Substitutions in a nanobody against I-Kappa-B like protein N1

A histidine stands out on the helical face of the target, I-Kappa-B like protein N1: a polar ring beside a stretch of leucine, methionine and isoleucine side chains. The starting nanobody covers this face and the neighbouring loops with its three CDR loops and part of its framework.

Target sequence, possibly one domain of the protein: MEFSVRTIINNKVYINGENLLHAMCRHGNSLALSIIAQSINKNYQYLLNEYNREGRKCIHIAAVMHKGQVATELIIILLNFGADVNGRVLCTGDTVLHIAVYLKDYYLAEWLCRRSGININARNICRTHTISNSTEEKR

Starting nanobody: QVQLQESGGGLVQAGGSLRLSCAASGSTSGIDLMGWYRQAPGKQRELVAVIFNERTGYADSVKGRFTISRDNAKNTVYLQMDSLRPEDTAVYYCNALDFSRGLTEYWGQGTQVTVSS

All structures and effects on binding here are computed predictions, not measurements. Numbering runs sequentially along each chain, not by an antibody scheme. Substitutions are always in the nanobody, and each variant is built from, and compared with, the best design so far.

1. F52I+N53K ranks lower than the starting design, which is kept. In CDR2, Phe52 lies against target Val5, Ile8, Ile35, Ile36 and Ser39. The shorter, branched Ile52 retains only Ile35 of these and picks up target Phe3 and Ala32. Lys53 also meets Phe3, where Asn53 only grazed target Ser4 and Val5. Poorer coverage of the hydrophobic patch may be the cost, but the substitutions are not separated.

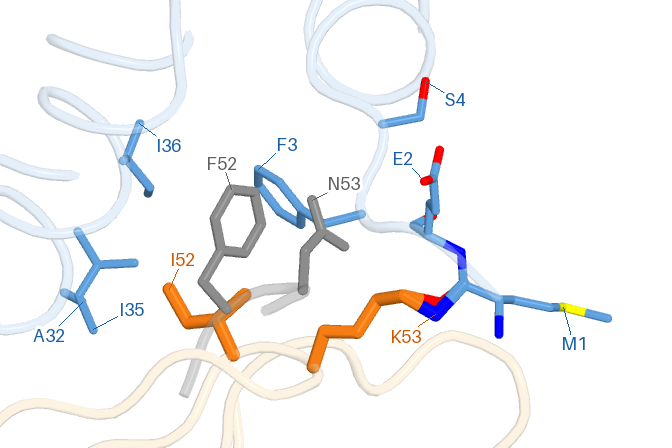
F52I+N53K near target Phe3, Ala32, Ile35 and Ile36, with old side chains in gray, new ones in orange and target residues in blue. Here and below, any dashes link polar atoms that lie close in one sampled model; the description keeps to bonds found in a majority of the models.

2. T56D+L103M is predicted to be beneficial and becomes the best design so far. In CDR3, the flexible Met103 keeps leucine's contacts with target Ala23 and His27 and adds Met24. In CDR2, Asp56 only brushes target Ile35, as threonine did. Elsewhere, nanobody Asp32 and Asp98 gain salt bridges with target Lys12. Either the fuller packing or these charge pairs could account for the gain.

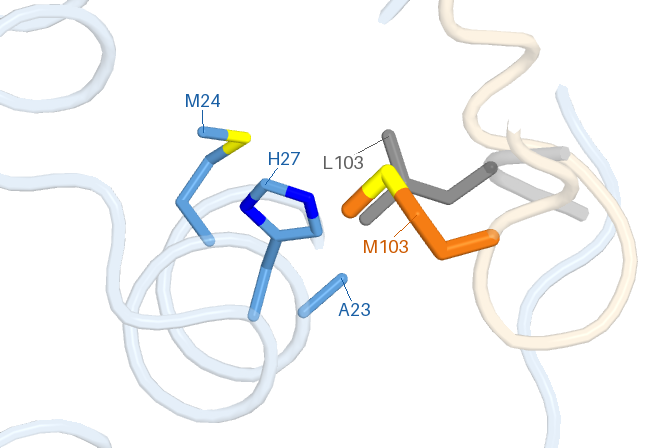
L103M beside target Ala23, Met24 and His27.

3. R55E+M103L scores below the best design so far and is dropped. Arg55 in CDR2 runs along target Ile35, Gln38 and Ser39 and hydrogen-bonds to the serine. Glu55, shorter and opposite in charge, touches only Ser39 and makes no such bond. Leu103 holds target His27 but lets go of Ala23 and Met24. Both positions lose contact, so either may be responsible.

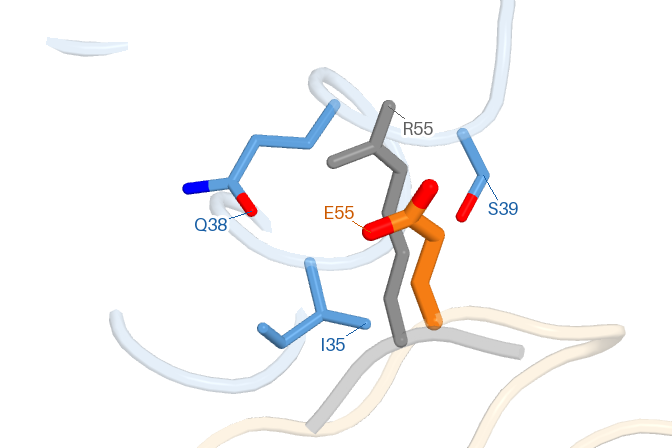
R55E with target Ile35, Gln38 and Ser39.

4. G57R+M103L+E105D ranks higher, and all three substitutions are carried forward alongside Asp56. Gly57 in CDR2 had no side chain to offer. Arg57 lays its aliphatic stem on target Leu31 and Ile35 and hydrogen-bonds to Ser34 and Gln38, suiting a helix where hydrophobic and polar residues sit side by side. In CDR3, Asp105 keeps glutamate's hydrogen bond to target His27 and also rests against it. Leu103 now matches methionine's contacts, so leucine looks acceptable there. Arg57 is the likeliest source of the gain, though it is not isolated.

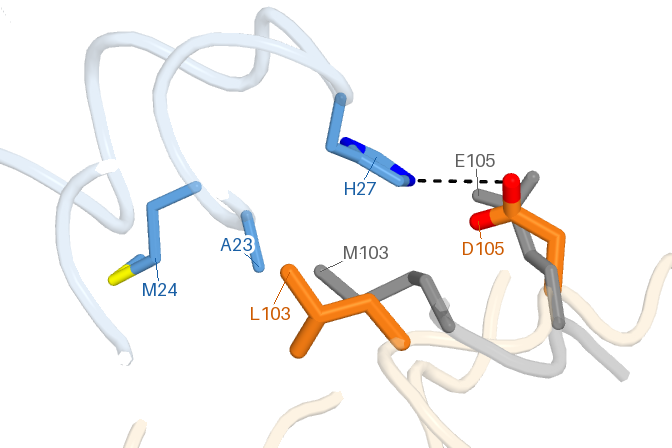
M103L+E105D next to target Ala23, Met24 and His27.

5. L97Y+F99P ranks far lower, and the model cannot place the nanobody reliably. In the best design so far, these CDR3 positions cover neighbouring surfaces: Leu97 meets target His27, and Phe99 meets target Ile8, Leu20 and Met24. Proline removes the aromatic ring and constrains the backbone, while tyrosine adds bulk. Either could disrupt the loop's fit, and neither is kept.

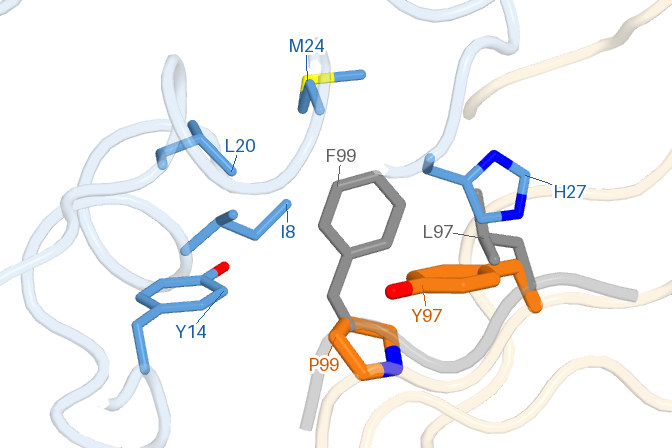
L97Y+F99P laid onto the earlier design's pose, with target Ile8, Leu20, Met24 and His27.

6. Y58W+F99Y+G102M is predicted to be strongly deleterious and is discarded. It yields no dependable complex, so any explanation rests on the old contacts. Tyr99 would bring a hydroxyl toward the nonpolar target residues Ile8, Leu20 and Met24. Met102 adds a side chain where a CDR3 glycine skimmed target Val13 and Tyr14, and Trp58 enlarges a CDR2 residue that hardly reached target Leu31.

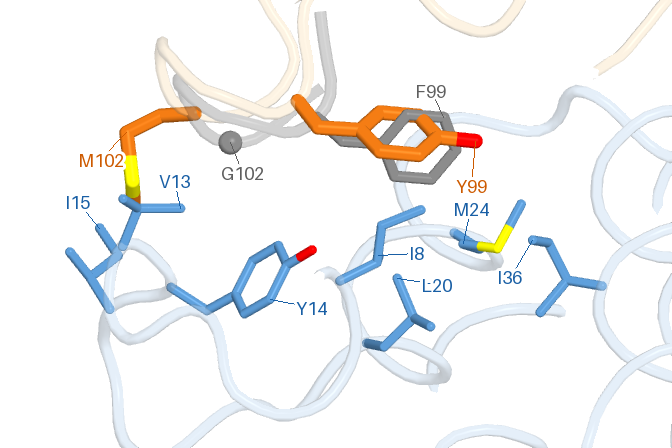
F99Y+G102M laid onto the earlier design's pose, among target Ile8, Val13, Tyr14, Leu20 and Met24.

7. N53K+F99V is expected to be a weaker binder and is not kept. Lys53 improves on asparagine's faint contacts, lying against target Phe3 and hydrogen-bonding to its backbone. Val99, however, reaches only target Ile8, leaving Leu20 and Met24. A small hydrophobic side chain probably cannot replace the ring, although Lys53 has now appeared in two lower-ranked variants and may contribute.

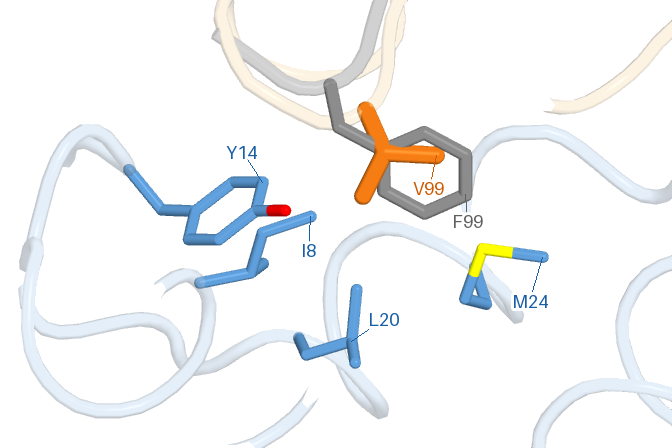
F99V facing target Ile8, Leu20 and Met24.

8. R57K+D105Q scores far below the best design so far, with no credible binding arrangement, and is dropped. Lysine keeps the charge at position 57 but lacks the broad guanidinium group suited to bonding with both target Ser34 and Gln38. Glutamine removes the negative charge that faced target His27. Both changes look mild, yet together they disturb the hydrogen-bonding groups on two separate helices.

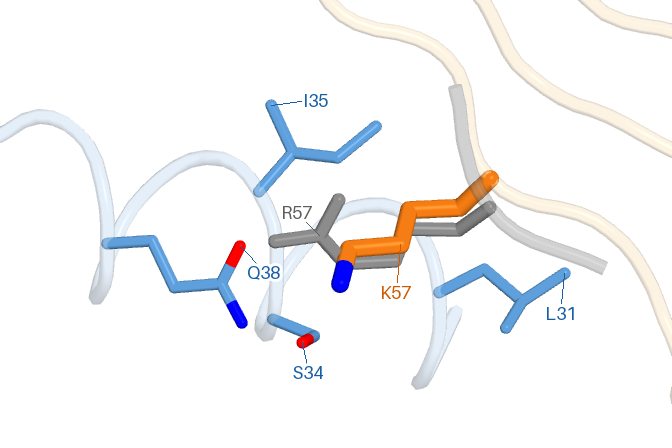
R57K with target Leu31, Ser34, Ile35 and Gln38.

9. With V50I+L103E, the design ranks much lower and its placement becomes uncertain, so neither change stays. Leu103 covered target Ala23, Met24 and His27. Glutamate would put a charge on this largely nonpolar spot, where leucine and methionine have both fitted. Ile50 also adds bulk where a CDR2 valine sat against target Leu31, so the glutamate may not be the only cause.

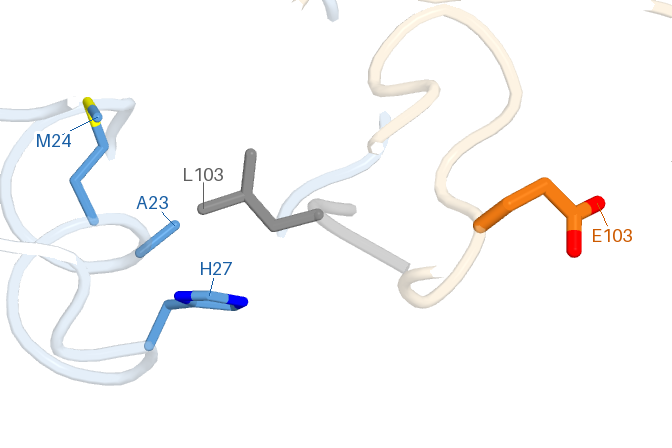
L103E laid onto the earlier design's pose, beside target Ala23, Met24 and His27.

10. I31V+L97N is expected to be a much weaker binder and is set aside. Again no trustworthy complex emerges. Ile31 in CDR1 had no consistent contact with the target, whereas Leu97 lay against target His27. Replacing that nonpolar surface with a polar amide is the more obvious suspect, though Val31 could act through loop shape.

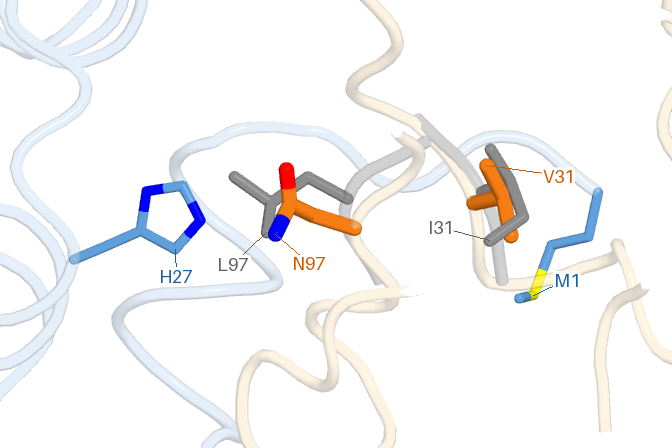
I31V+L97N with target Met1 and His27.

11. L33F+R57G ranks lower and is not adopted. In CDR1, Phe33 extends leucine's contact with target Ala32 to Ile35 and Ile36, while nanobody Phe52 loses Ile36. Gly57 gives up the hydrogen bonds to target Ser34 and Gln38 and scarcely reaches Leu31 and Ile35. The result fits a useful role for Arg57 that extra packing nearby does not replace.

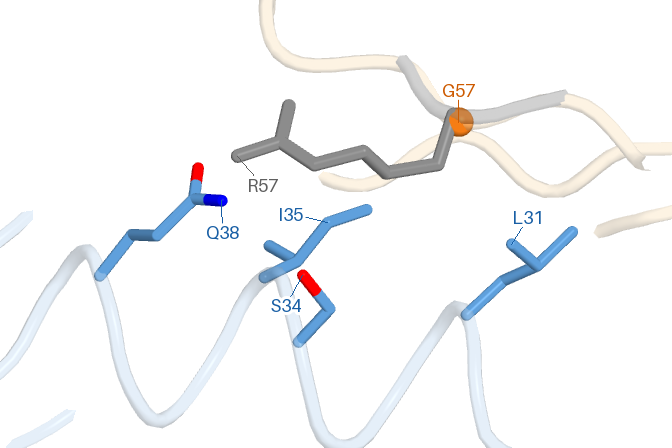
R57G near target Leu31, Ser34, Ile35 and Gln38.

12. D32N+R55D+Y58W is predicted to be deleterious, leaving the best design so far unchanged. Asn32 in CDR1 gains contact with target Phe3 and firms up that with Ile8, and Trp58 stays as marginal to target Leu31 as tyrosine was. Asp55 no longer engages the target, whereas arginine contacted Ile35 and hydrogen-bonded to Ser39. That is the clearest loss, and it echoes Glu55.

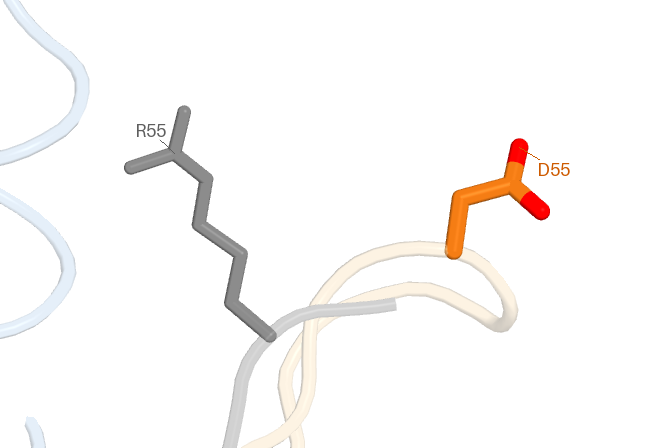
R55D with the old binder laid onto the new pose and no target residue close enough to draw.

13. F52M+E54S scores above the best design so far and replaces it. Met52 keeps target Ile35 and Ile36 but gives up phenylalanine's contacts with Phe3 and Ile8. Ser54, also in CDR2, just grazes target Glu2, where Glu54 had no stable partner. The contacts do not explain the gain. Methionine's flexibility may help, as may removing a negative charge near Glu2.

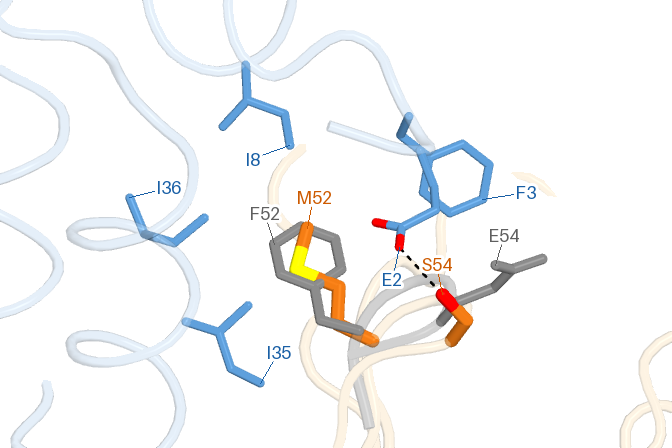
F52M+E54S with target Glu2, Phe3, Ile8, Ile35 and Ile36.

14. D32I+N53V ranks far lower and is discarded. Ile32 meets target Ile8, where aspartate only brushed Phe3, and Val53 trades asparagine's contacts with target Glu2 and Phe3 for Met1. The nanobody settles into a different position, and its Val50 and Arg57 both lose target Leu31. Making these polar positions hydrophobic seems to cost contacts elsewhere.

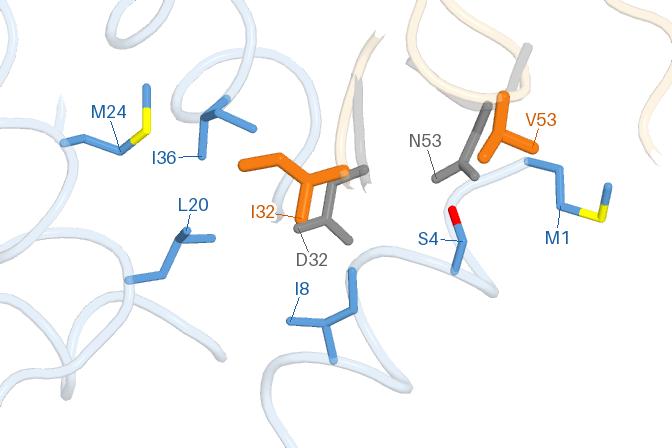
D32I+N53V with the old binder laid onto the new pose, near target Met1, Ser4 and Ile8.

15. For V50L+R55S the prediction is strongly deleterious, with no reliable placement, and the pair is dropped. Leucine is larger and differently branched than the valine resting on target Leu31, and serine is probably too short to replace arginine's contact with target Ile35. Crowding at one position and lost reach at the other are both plausible.

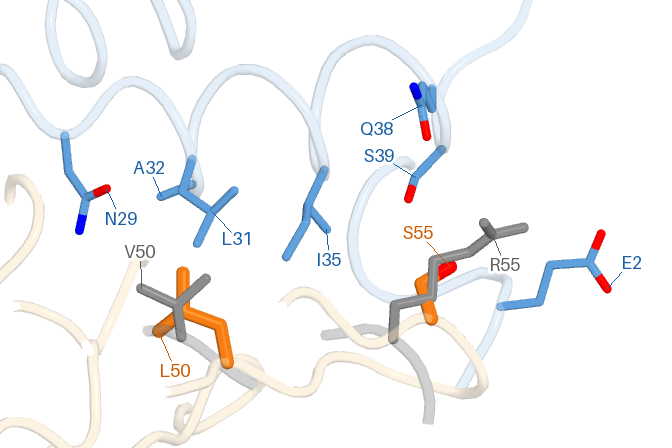
V50L+R55S among target Leu31, Ala32, Ile35 and Ser39.

16. S54H+G102Y scores below the best design so far and is not kept. Tyr102 gains real contact with target Tyr14, which glycine only skimmed. His54 loses serine's slight touch on target Glu2, and nanobody Asn53 loses target Phe3. The added aromatic contact is not enough, perhaps because CDR3 needs glycine's backbone freedom, which would also fit the Met102 variant.

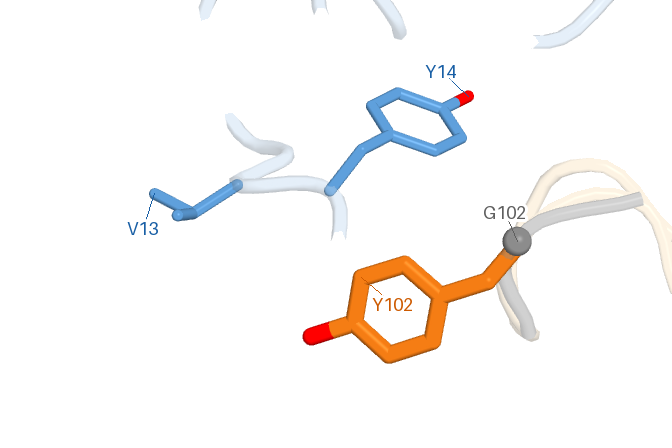
G102Y beside target Val13 and Tyr14.

17. L33I+R55N is expected to be a weaker binder and is dropped too. Ile33 meets target Ala32 as leucine did, and Asn55 meets target Ile35 as arginine did, so the contacts offer no explanation. Still, every variant replacing Arg55 has ranked lower, suggesting that its length or positive charge matters.

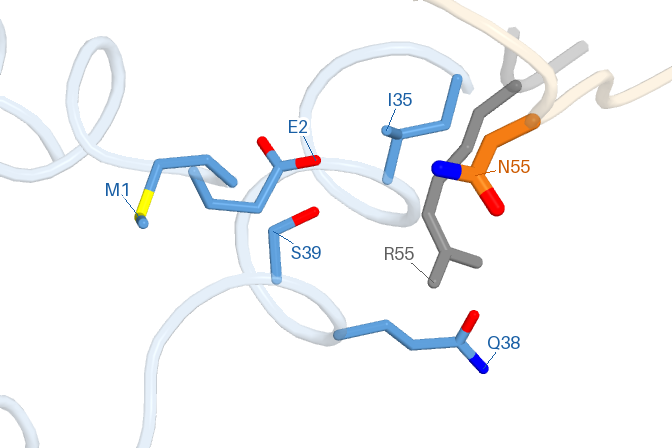
R55N near target Ile35, Gln38 and Ser39.

18. L33I+V50I+S100D ranks far lower and is not carried forward. Ile33 still contacts target Ala32, and Ile50 spreads from target Leu31 onto Ala32 and Ile35. In CDR3, Asp100 makes a backbone hydrogen bond to target Lys12, where serine only grazed Asn11 and Val13. Meanwhile, nanobody Asn53 loses target Phe3 and Phe99 loses target Ile8. The bulkier Ile50 may push the interface out of register, consistent with the other enlargements there.

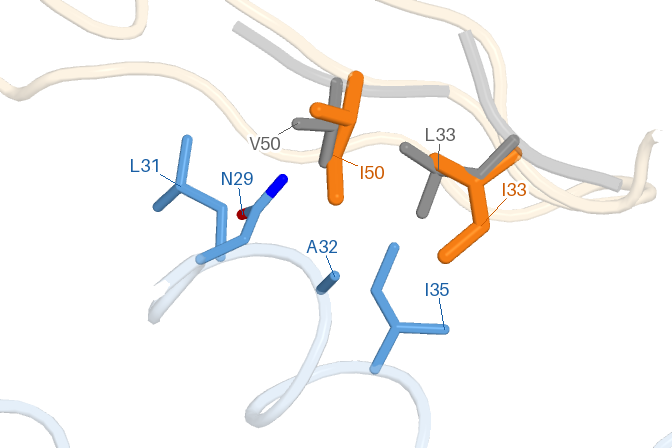
L33I+V50I with target Asn29, Leu31, Ala32 and Ile35.

The best design overall is variant 13, carrying F52M+E54S+T56D+G57R+E105D relative to the start. It ranks far higher than the starting nanobody, and its interface is predicted with confidence.

Final nanobody: QVQLQESGGGLVQAGGSLRLSCAASGSTSGIDLMGWYRQAPGKQRELVAVIMNSRDRYADSVKGRFTISRDNAKNTVYLQMDSLRPEDTAVYYCNALDFSRGLTDYWGQGTQVTVSS

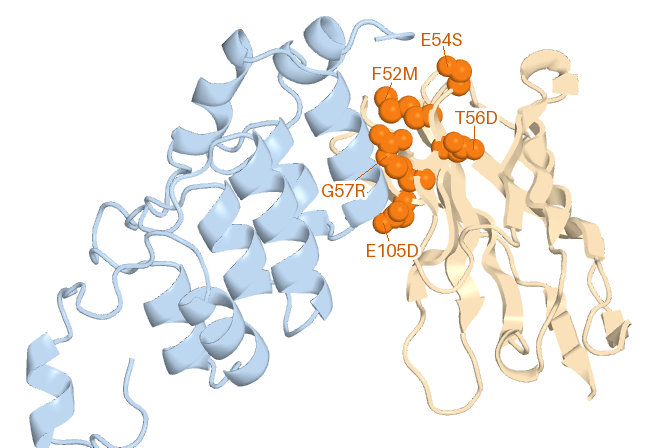
The whole final complex, with the target in pale blue, the binder in pale orange and side chains that differ from the start as orange spheres.

Every variant combines substitutions, so the preferences at single positions are inferences. Around target His27, the predictions favor nonpolar cover from nanobody Leu97 and from leucine or methionine at 103, plus an acidic hydrogen-bonding partner at 105, aspartate in the best design. They also favor phenylalanine at nanobody position 99, spanning target Ile8, Leu20, Met24 and Ile36.

Along the neighbouring target helix, they favor a compact nanobody Val50 and framework Leu47 on target Leu31, Leu33 on target Ala32, and a flexible hydrophobic Met52 on target Ile35 and Ile36. Nanobody Arg55 should stay against target Ile35, and Arg57 combines nonpolar contact with hydrogen bonds to target Ser34 and Gln38. Near target Glu2 and Phe3, small polar residues such as nanobody Asn53 and Ser54 fare best.

On the nanobody, the predictions argue against enlarging Val50 or Gly102, replacing Phe99 or either arginine, making 97 polar or 103 acidic, and making 32 and 53 hydrophobic together. Several lower-ranked variants gain contacts, so a new contact is worth pursuing only if the existing ones hold.